Shaping a minibinder for a winged helix-turn-helix transcriptional regulator

How does a small protein cover a helical surface where oily and aromatic side chains lie among charges and hydrogen-bonding groups? That is the problem posed by our target, a winged helix-turn-helix transcriptional regulator from Bacillales. Every structure and binding effect here is computed, so take each as a plausible estimate that has not been measured.

The target sequence is: MDWGDLVEYHKALSDKTRLRILALLKVEDLCVCELVEILQISQPAVSQHMRKLKNAKLVKERRSGQWVFYSLDGSMYPFFEKVLQSLPSASEEIKQLKASGLKVLCD

Our 82-residue binder starts as: SNSSDEQFKKALIMIAEQLYEHLKPMLEEEKKQGKDDDETEKILEVLKELINKILKSVYNDGDDDDDDDDDDDDDDDDDDDG

This is the structural model for those sequences.
């Protein structure tokens, strides 16, 4: 792990919205439309946050049908686990998304 | 103003601590080897920018005005308008 990796890691983590995204992904893999619904920001803004997180290797994506889902990664950073443990629980936000019937509405 | 926001502030502080702990020995090693001052300066500038961004995120919520926005704890003193 080199200097550039550490810089990208810290740049990606230096934003409250990206930390909130990570707290959500601790609970469940999510697609962009679900993140838009929970975070209440525009889809281009969510996509840019996800690109920054993916470029830092903190999240990974997988395709399921025509949708892209994001999940936690960060396996290359042993110190990332301590950051994850410090994030507030997003379990209630995910539970409310499911109760409203919006989870997996990404067609 | 709520407990979730406070927890995100603590996470940002922990990230700043990690940044310091990772970068401090790297900067000391660069200086010890007599490396190009230009590269050291670029590293210091990146560190300053990241630290300022983290600190602004952590402490920004009371920075705009004089008025404290944590109203849970500071209800008005009551007036002694006598």
């Amino acid at each position: 792990m080199d200097w550039g990796d550490l810089v990208e890691y810290h740049k990606a983590l230096s934003d409250k919205t990206r930390l909130r995204i990570l707290a959500l992904l601790k609970v469940e893999d999510l697609c962009v439309c679900e993140l838009v619904e929970i975070l209440q920001i525009s889809q281009p803004a969510v996509s840019q946050h996800m690109r920054k997180l993916k470029n830092a290797k903190l999240v990974k994506e997988r395709r399921s049908g025509q949708w892209v889902f994001y999940s936690l990664d960060g396996s290359m950073y042993p110190f990332f686990e301590k950051v994850l443990q410090s994030l507030p629980s997003a379990s209630e936000e995910i539970k409310q998304l499911k109760a409203s019937g919006l989870k997996v509405l990404c067609d | 103003s709520n407990s979730s926001d406070e927890q995100f502030k603590k996470a940002l502080i922990m990230i700043a601590e990690q940044l310091y702990e990772h970068l401090k020995p790297m900067l000391e090693e660069e200086k010890k080897q007599g490396k190009d001052d230009d590269e050291t300066e670029k590293i210091l500038e990146v560190l300053k920018e990241l630290i300022n961004k983290i600190l602004k995120s952590v402490y920004n919520d009371g920075d705009d005005d004089d008025d404290d926005d944590d109203d849970d704890d500071d209800d008005d003193d009551d007036d002694d308008d006598g």

The first variant changes isoleucine 15 to valine in the binder's first helix and leucine 50 to isoleucine in its second. Ile15 rests against the target's Leu13, Leu19 and Val83, and Leu50 against its His10. Computed binding goes up, and this becomes the running best. Val15 gives up target Leu19, while Ile50 adds target Lys11. The binder also shifts, hydrogen bonding to the target's His10 and Lys16 backbone, so better seating may explain the gain.

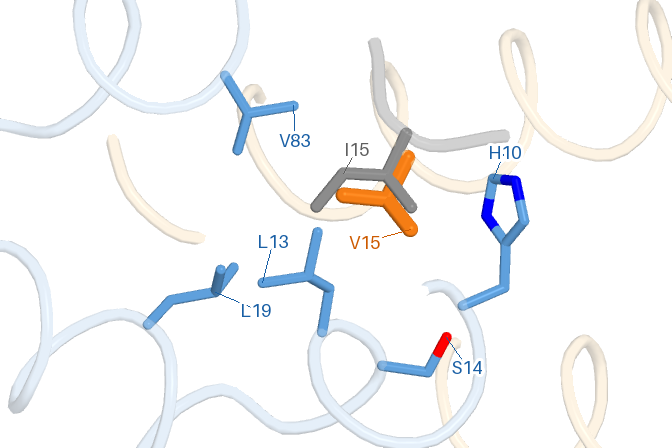
Isoleucine 15 (gray) to valine (orange), with target Leu13, Leu19 and Val83 in blue. Here and below, any dashes link polar atoms that lie close in one sampled model; the text goes by what most predictions agree on, which may be fewer bonds.

Next come aspartate 64 to valine and aspartate 71 to alanine, in the third and fourth helices. Asp64 touches target Ile41, and Asp71 grazes target Lys11 and Lys52. Predicted binding holds level, and neither is kept. The replacements find no steady partners, suggesting that the old contacts matter little.

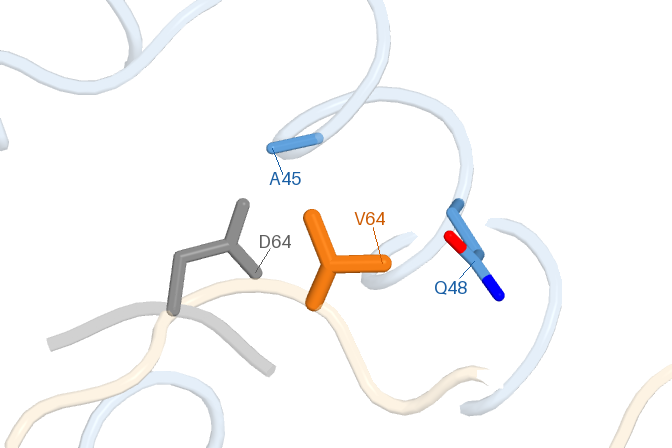
Aspartate 64 to valine near target Ala45 and Gln48, with the old binder overlaid on the new pose.

Now take phenylalanine 8 to leucine, leucine 19 to alanine and isoleucine 43 to asparagine. In the first helix, Phe8 spans the target's Lys16, Leu19, Arg20, Ala23, Leu87 and Pro88, and binder Leu19 meets target His10. Ile43, in the second, lies against target Trp3. This variant is predicted to bind more tightly, and all three substitutions carry forward. Leu8 releases target Ala23 and Leu87, Ala19 retains His10, and Asn43 adds a hydrogen bond to Trp3. That bond may help, as may a closer approach allowed by smaller side chains.

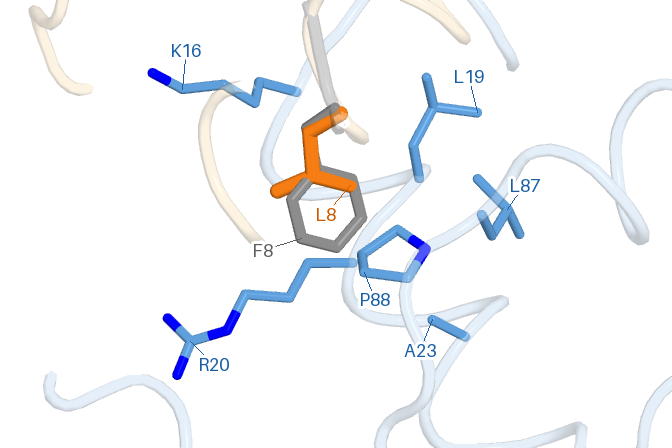
Phenylalanine 8 to leucine, among target Lys16, Leu19, Arg20 and Pro88.

What about alanine 19 back to leucine, beside target His10, with asparagine 43 to leucine, at the hydrogen bond to target Trp3? Computed binding falls sharply, and the running best stands. Both leucines touch the same partners, but the bond disappears and binder Leu23 leaves His10. Lost polarity, crowding or both could be responsible.

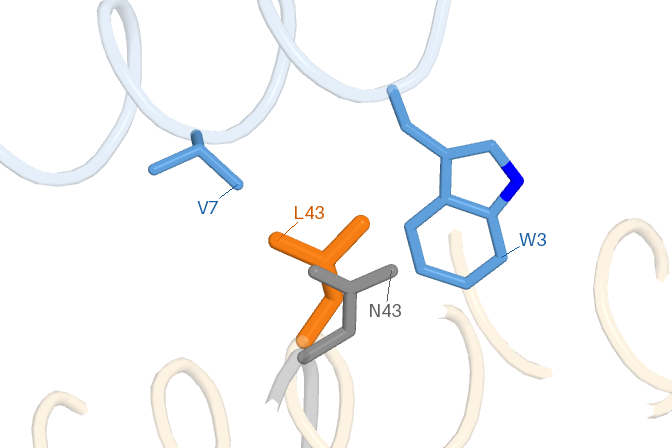
Asparagine 43 to leucine, beside target Trp3 and Val7.

Another variant combines alanine 11 to glutamine, leucine 23 to methionine and aspartate 71 to methionine. In the first helix, Ala11 skims target Leu19, Ser86 and Leu87, while Leu23 contacts target Trp3, Leu6 and His10. Asp71 brushes target Gln48 and Lys52. The set is expected to hurt and is dropped. Gln11 hydrogen bonds to Ser86, Met23 adds target Val7, and Met71 has no steady partner. However, binder Ser4 loses target Pro88 and binder Val15 loses target Val83, so the longer side chains may disturb neighboring packing.

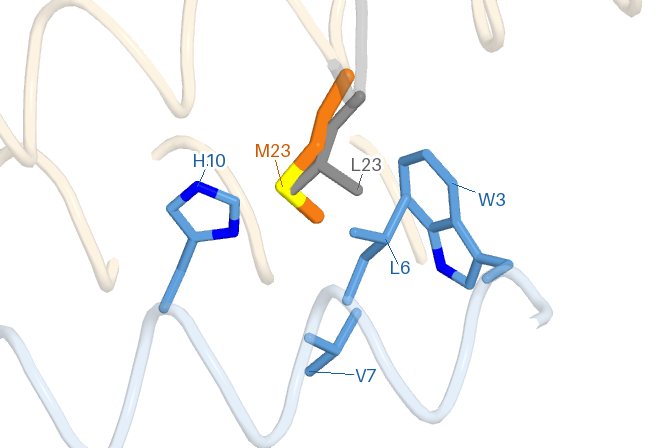
Leucine 23 to methionine, with target Trp3, Leu6, Val7 and His10.

Midway along the first helix, we have methionine 14 to serine and glutamine 18 to leucine. Met14 covers target Lys82, Val83 and Ser86, while Gln18 hydrogen bonds to the target's Tyr9 and Phe79 backbone. The variant is predicted to bind much more weakly and is set aside. Ser14 makes no lasting contact, and Leu18 only faint ones. Serine probably lacks the reach, and leucine's side chain cannot form those bonds, though we cannot separate the costs.

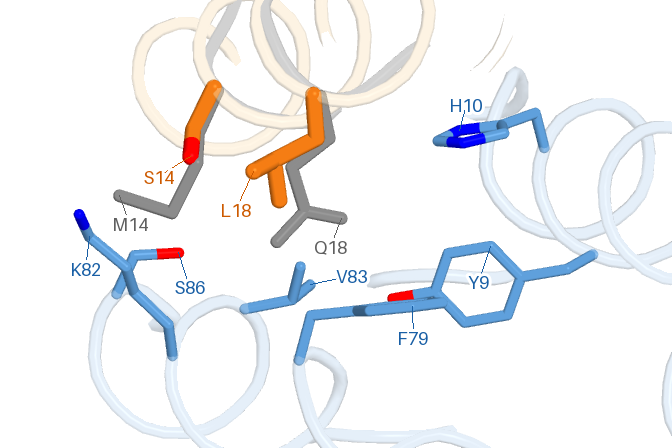
Glutamine 18 to leucine and methionine 14 to serine, facing target Tyr9, Phe79, Lys82 and Val83.

Consider methionine 26 to tyrosine and isoleucine 50 to glutamate. Met26, in the first helix, leans on target Trp3 and Leu6, and Ile50 on target His10 and Lys11. Computed binding goes down, so neither stays. The pose shifts, with Tyr26 keeping only Trp3 and Glu50 only Lys11. A rigid ring and a charged group may fit less well than the nonpolar chains they replace.

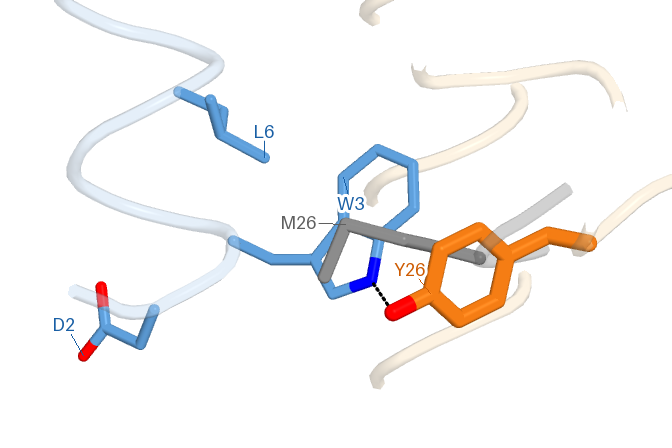
Methionine 26 to tyrosine, near target Asp2, Trp3 and Leu6.

The next pair is alanine 11 to phenylalanine and histidine 22 to tryptophan, both in the first helix. Ala11 lightly touches target Leu19, Ser86 and Leu87, and His22 sits against target Phe79. This is expected to hurt badly, and the running best remains. The binder can no longer be placed reliably, so crowding by the larger rings is only a guess.

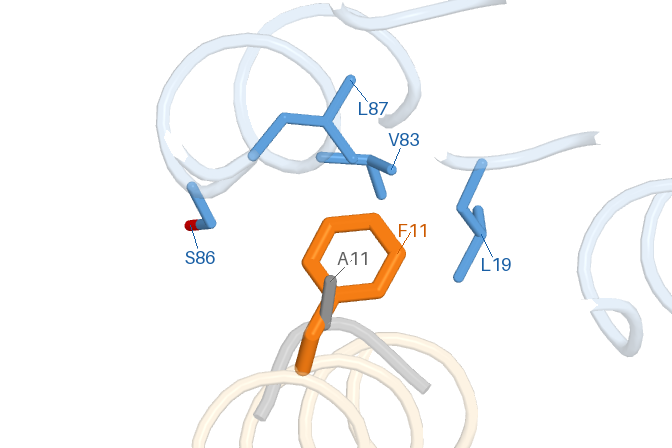
Alanine 11 to phenylalanine, with target Leu19, Val83, Ser86 and Leu87.

Leucine 27 to phenylalanine and asparagine 43 to glycine alter two residues touching target Trp3, one from each of the first two helices. The variant is predicted to bind more weakly and is discarded. Phe27 still meets Trp3, but Gly43 hardly reaches it. Losing the hydrogen bond is again a plausible cause, and glycine may also loosen the helix.

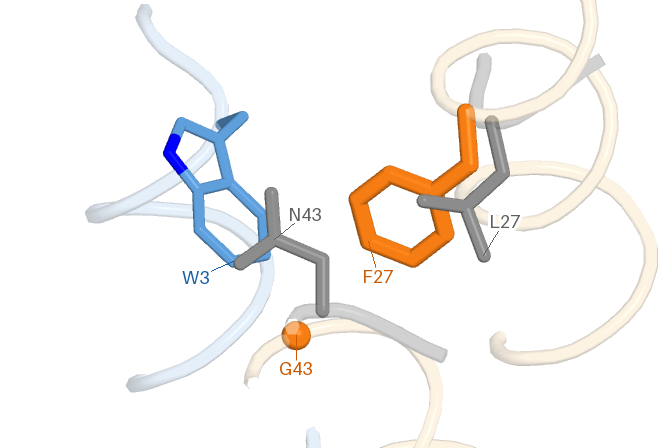
Leucine 27 to phenylalanine and asparagine 43 to glycine, around target Trp3.

We turn to isoleucine 54 to serine in the second helix and aspartate 65 to asparagine in the third. Ile54 contacts target Ser14, and Asp65 grazes target Ala45. Computed binding is about the same, and neither is adopted. Ser54 hydrogen bonds to Ser14, perhaps trading packing for a polar contact of similar worth. Asn65 has no steady partner.

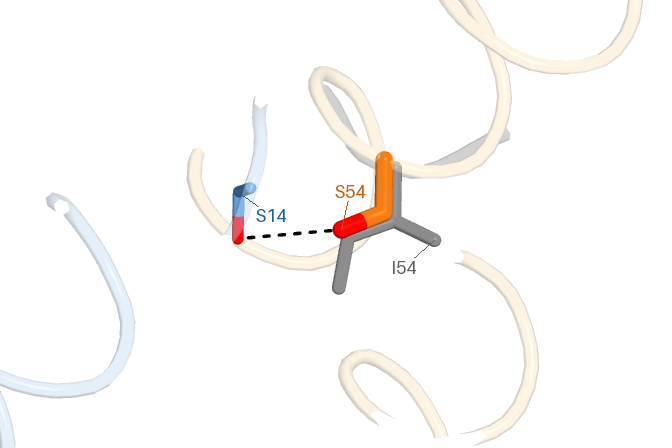
Isoleucine 54 to serine, beside target Ser14.

Now come leucine 12 to alanine, glutamine 18 to histidine and serine 57 to alanine. Leu12, in the first helix, covers target Ser14, Asp15, Lys16 and Leu19, and Ser57, in the second, skims the first three. Gln18 bonds to target Tyr9 and Phe79. Predicted binding drops steeply, and none is kept. Ala12 just brushes target Leu19, His18 touches Phe79 without either hydrogen bond, and Ala57 loses contact. Both lost packing and lost bonds probably contribute.

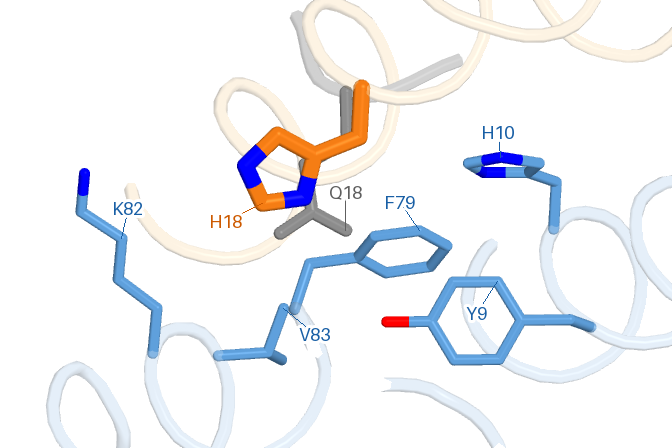
Glutamine 18 to histidine, near target Tyr9, His10 and Phe79.

Then we have leucine 12 to phenylalanine, on that same patch, with alanine 19 to arginine, where alanine touches target His10. Much weaker binding is predicted, leaving the running best in place. No dependable arrangement of the complex emerges, so contacts cannot tell us why. One or both side chains may be too large.

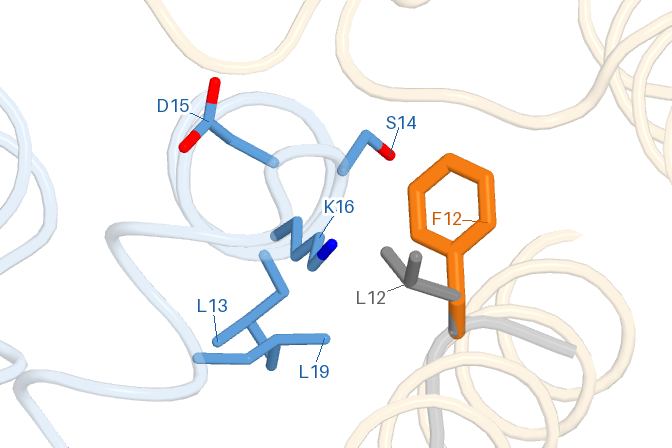
Leucine 12 to phenylalanine, with target Ser14, Asp15, Lys16 and Leu19.

Take serine 57 to asparagine and aspartate 67 to glutamate. Ser57 lies loosely by target Ser14, Asp15 and Lys16, and the third helix's Asp67 sits near the like charge of Asp15. Computed binding hardly moves, and neither carries forward. Asn57 hydrogen bonds to the Lys16 backbone and Glu67 makes no steady contact. These look like gains, so the contacts don't explain the result.

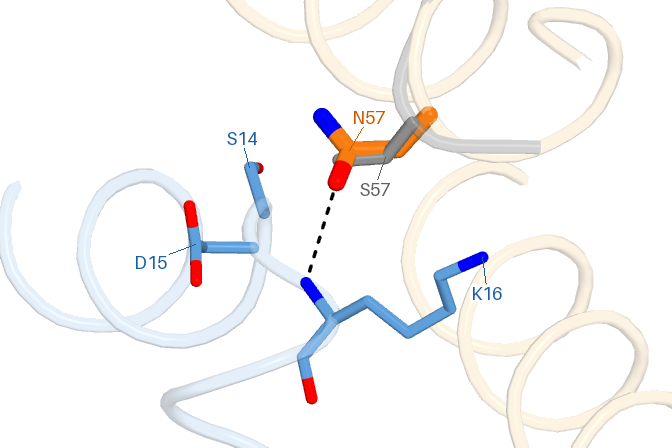
Serine 57 to asparagine, beside target Ser14, Asp15 and Lys16.

Another variant pairs alanine 11 to threonine with serine 57 to isoleucine. Both old residues make glancing contacts, Ala11 with target Leu19, Ser86 and Leu87, and Ser57 with target Ser14 through Lys16. The pair is expected to help, giving a new running best. Thr11 settles against all three neighbors and hydrogen bonds to the side chain and backbone of Ser86, while Ile57 rests on Lys16. Binder Gln7 and Lys53 also gain bonds to the target's backbone. Either substitution may be filling spare room without crowding.

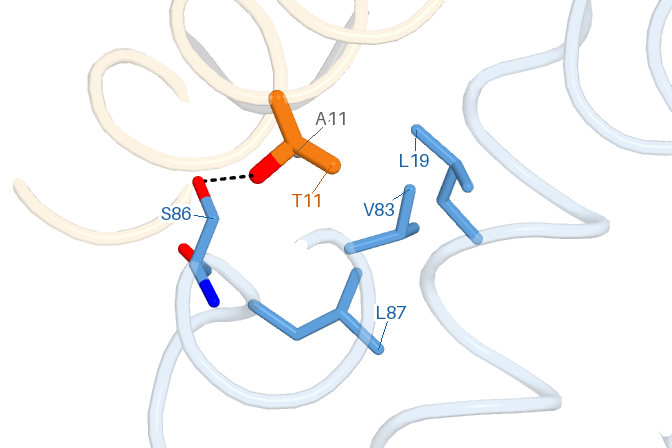
Alanine 11 to threonine, with target Leu19, Val83, Ser86 and Leu87.

Next are methionine 26 to leucine and lysine 35 to aspartate. Met26 now touches target Asp2, Trp3 and Leu6, whereas Lys35, in a loop, has no steady partner. Predicted binding is essentially unchanged, and the running best holds. Asp35 stays free, and Leu26 keeps only Trp3, but binder His22 picks up Leu6, possibly compensating.

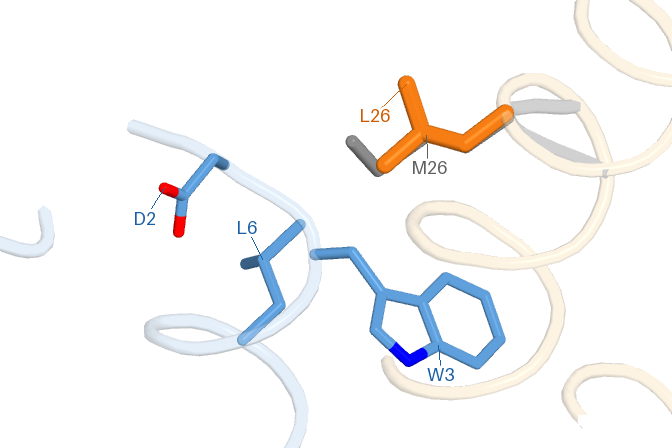
Methionine 26 to leucine, near target Asp2, Trp3 and Leu6.

Methionine 26 to leucine also appears with glutamate 39 to arginine and aspartate 78 to alanine. Met26 has the same three partners, Glu39 in the second helix has none, and Asp78 in a loop grazes target Arg51. Computed binding stays level, and the set is not retained. Leu26 and His22 repeat their exchange, while Arg39 and Ala78 make no steady contact, suggesting that these two positions contribute little.

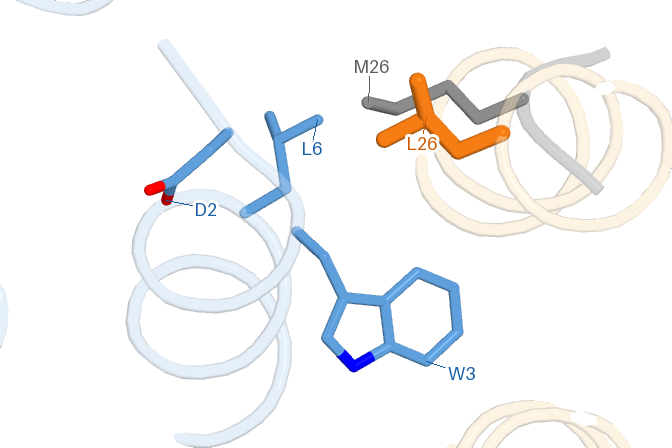
Methionine 26 to leucine in this variant, with target Asp2, Trp3 and Leu6.

The best design overall therefore carries Leu8, Thr11, Val15, Ala19, Asn43, Ile50 and Ile57. It is predicted to bind far more tightly than the start, with a confidently modelled interface.

Its sequence is: SNSSDEQLKKTLIMVAEQAYEHLKPMLEEEKKQGKDDDETEKNLEVLKEIINKILKIVYNDGDDDDDDDDDDDDDDDDDDDG

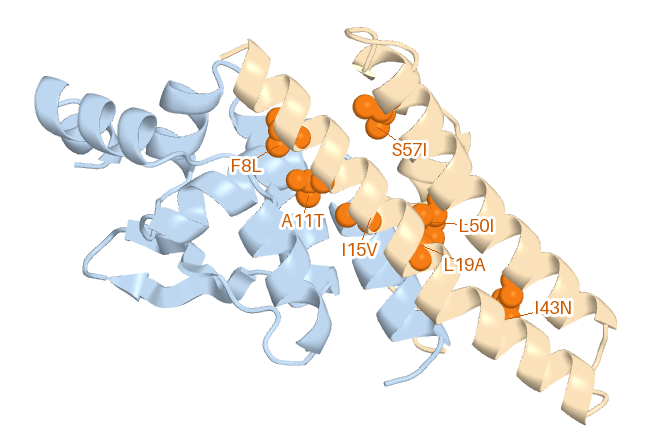
The final complex, with the target pale blue, the binder pale orange and substituted side chains as orange spheres.

So what does this target want? The predictions favor an interface carried by the binder's first two helices, with moderately sized nonpolar side chains. Leu8 and Leu12 cover target Leu19, Met14 and Val15 cover target Val83, and Leu23, Leu27 and methionine or leucine at 26 surround target Trp3. A small Ala19 and Ile50 flank target His10, His22 meets target Phe79, and Ile57 meets target Lys16.

Within that packing, the predictions favor well-placed polar groups: Thr11 for target Ser86, Gln18 for the target's Tyr9 and Phe79 backbone, and Asn43 for target Trp3. They argue against removing the bonds at binder positions 18 and 43, trimming 12 or 14, charging 50, or putting bulky groups at 11, 12, 19 or 22. Changes in the loops and later helices appear to offer little. Because the substitutions come in groups, each of these preferences remains an inference.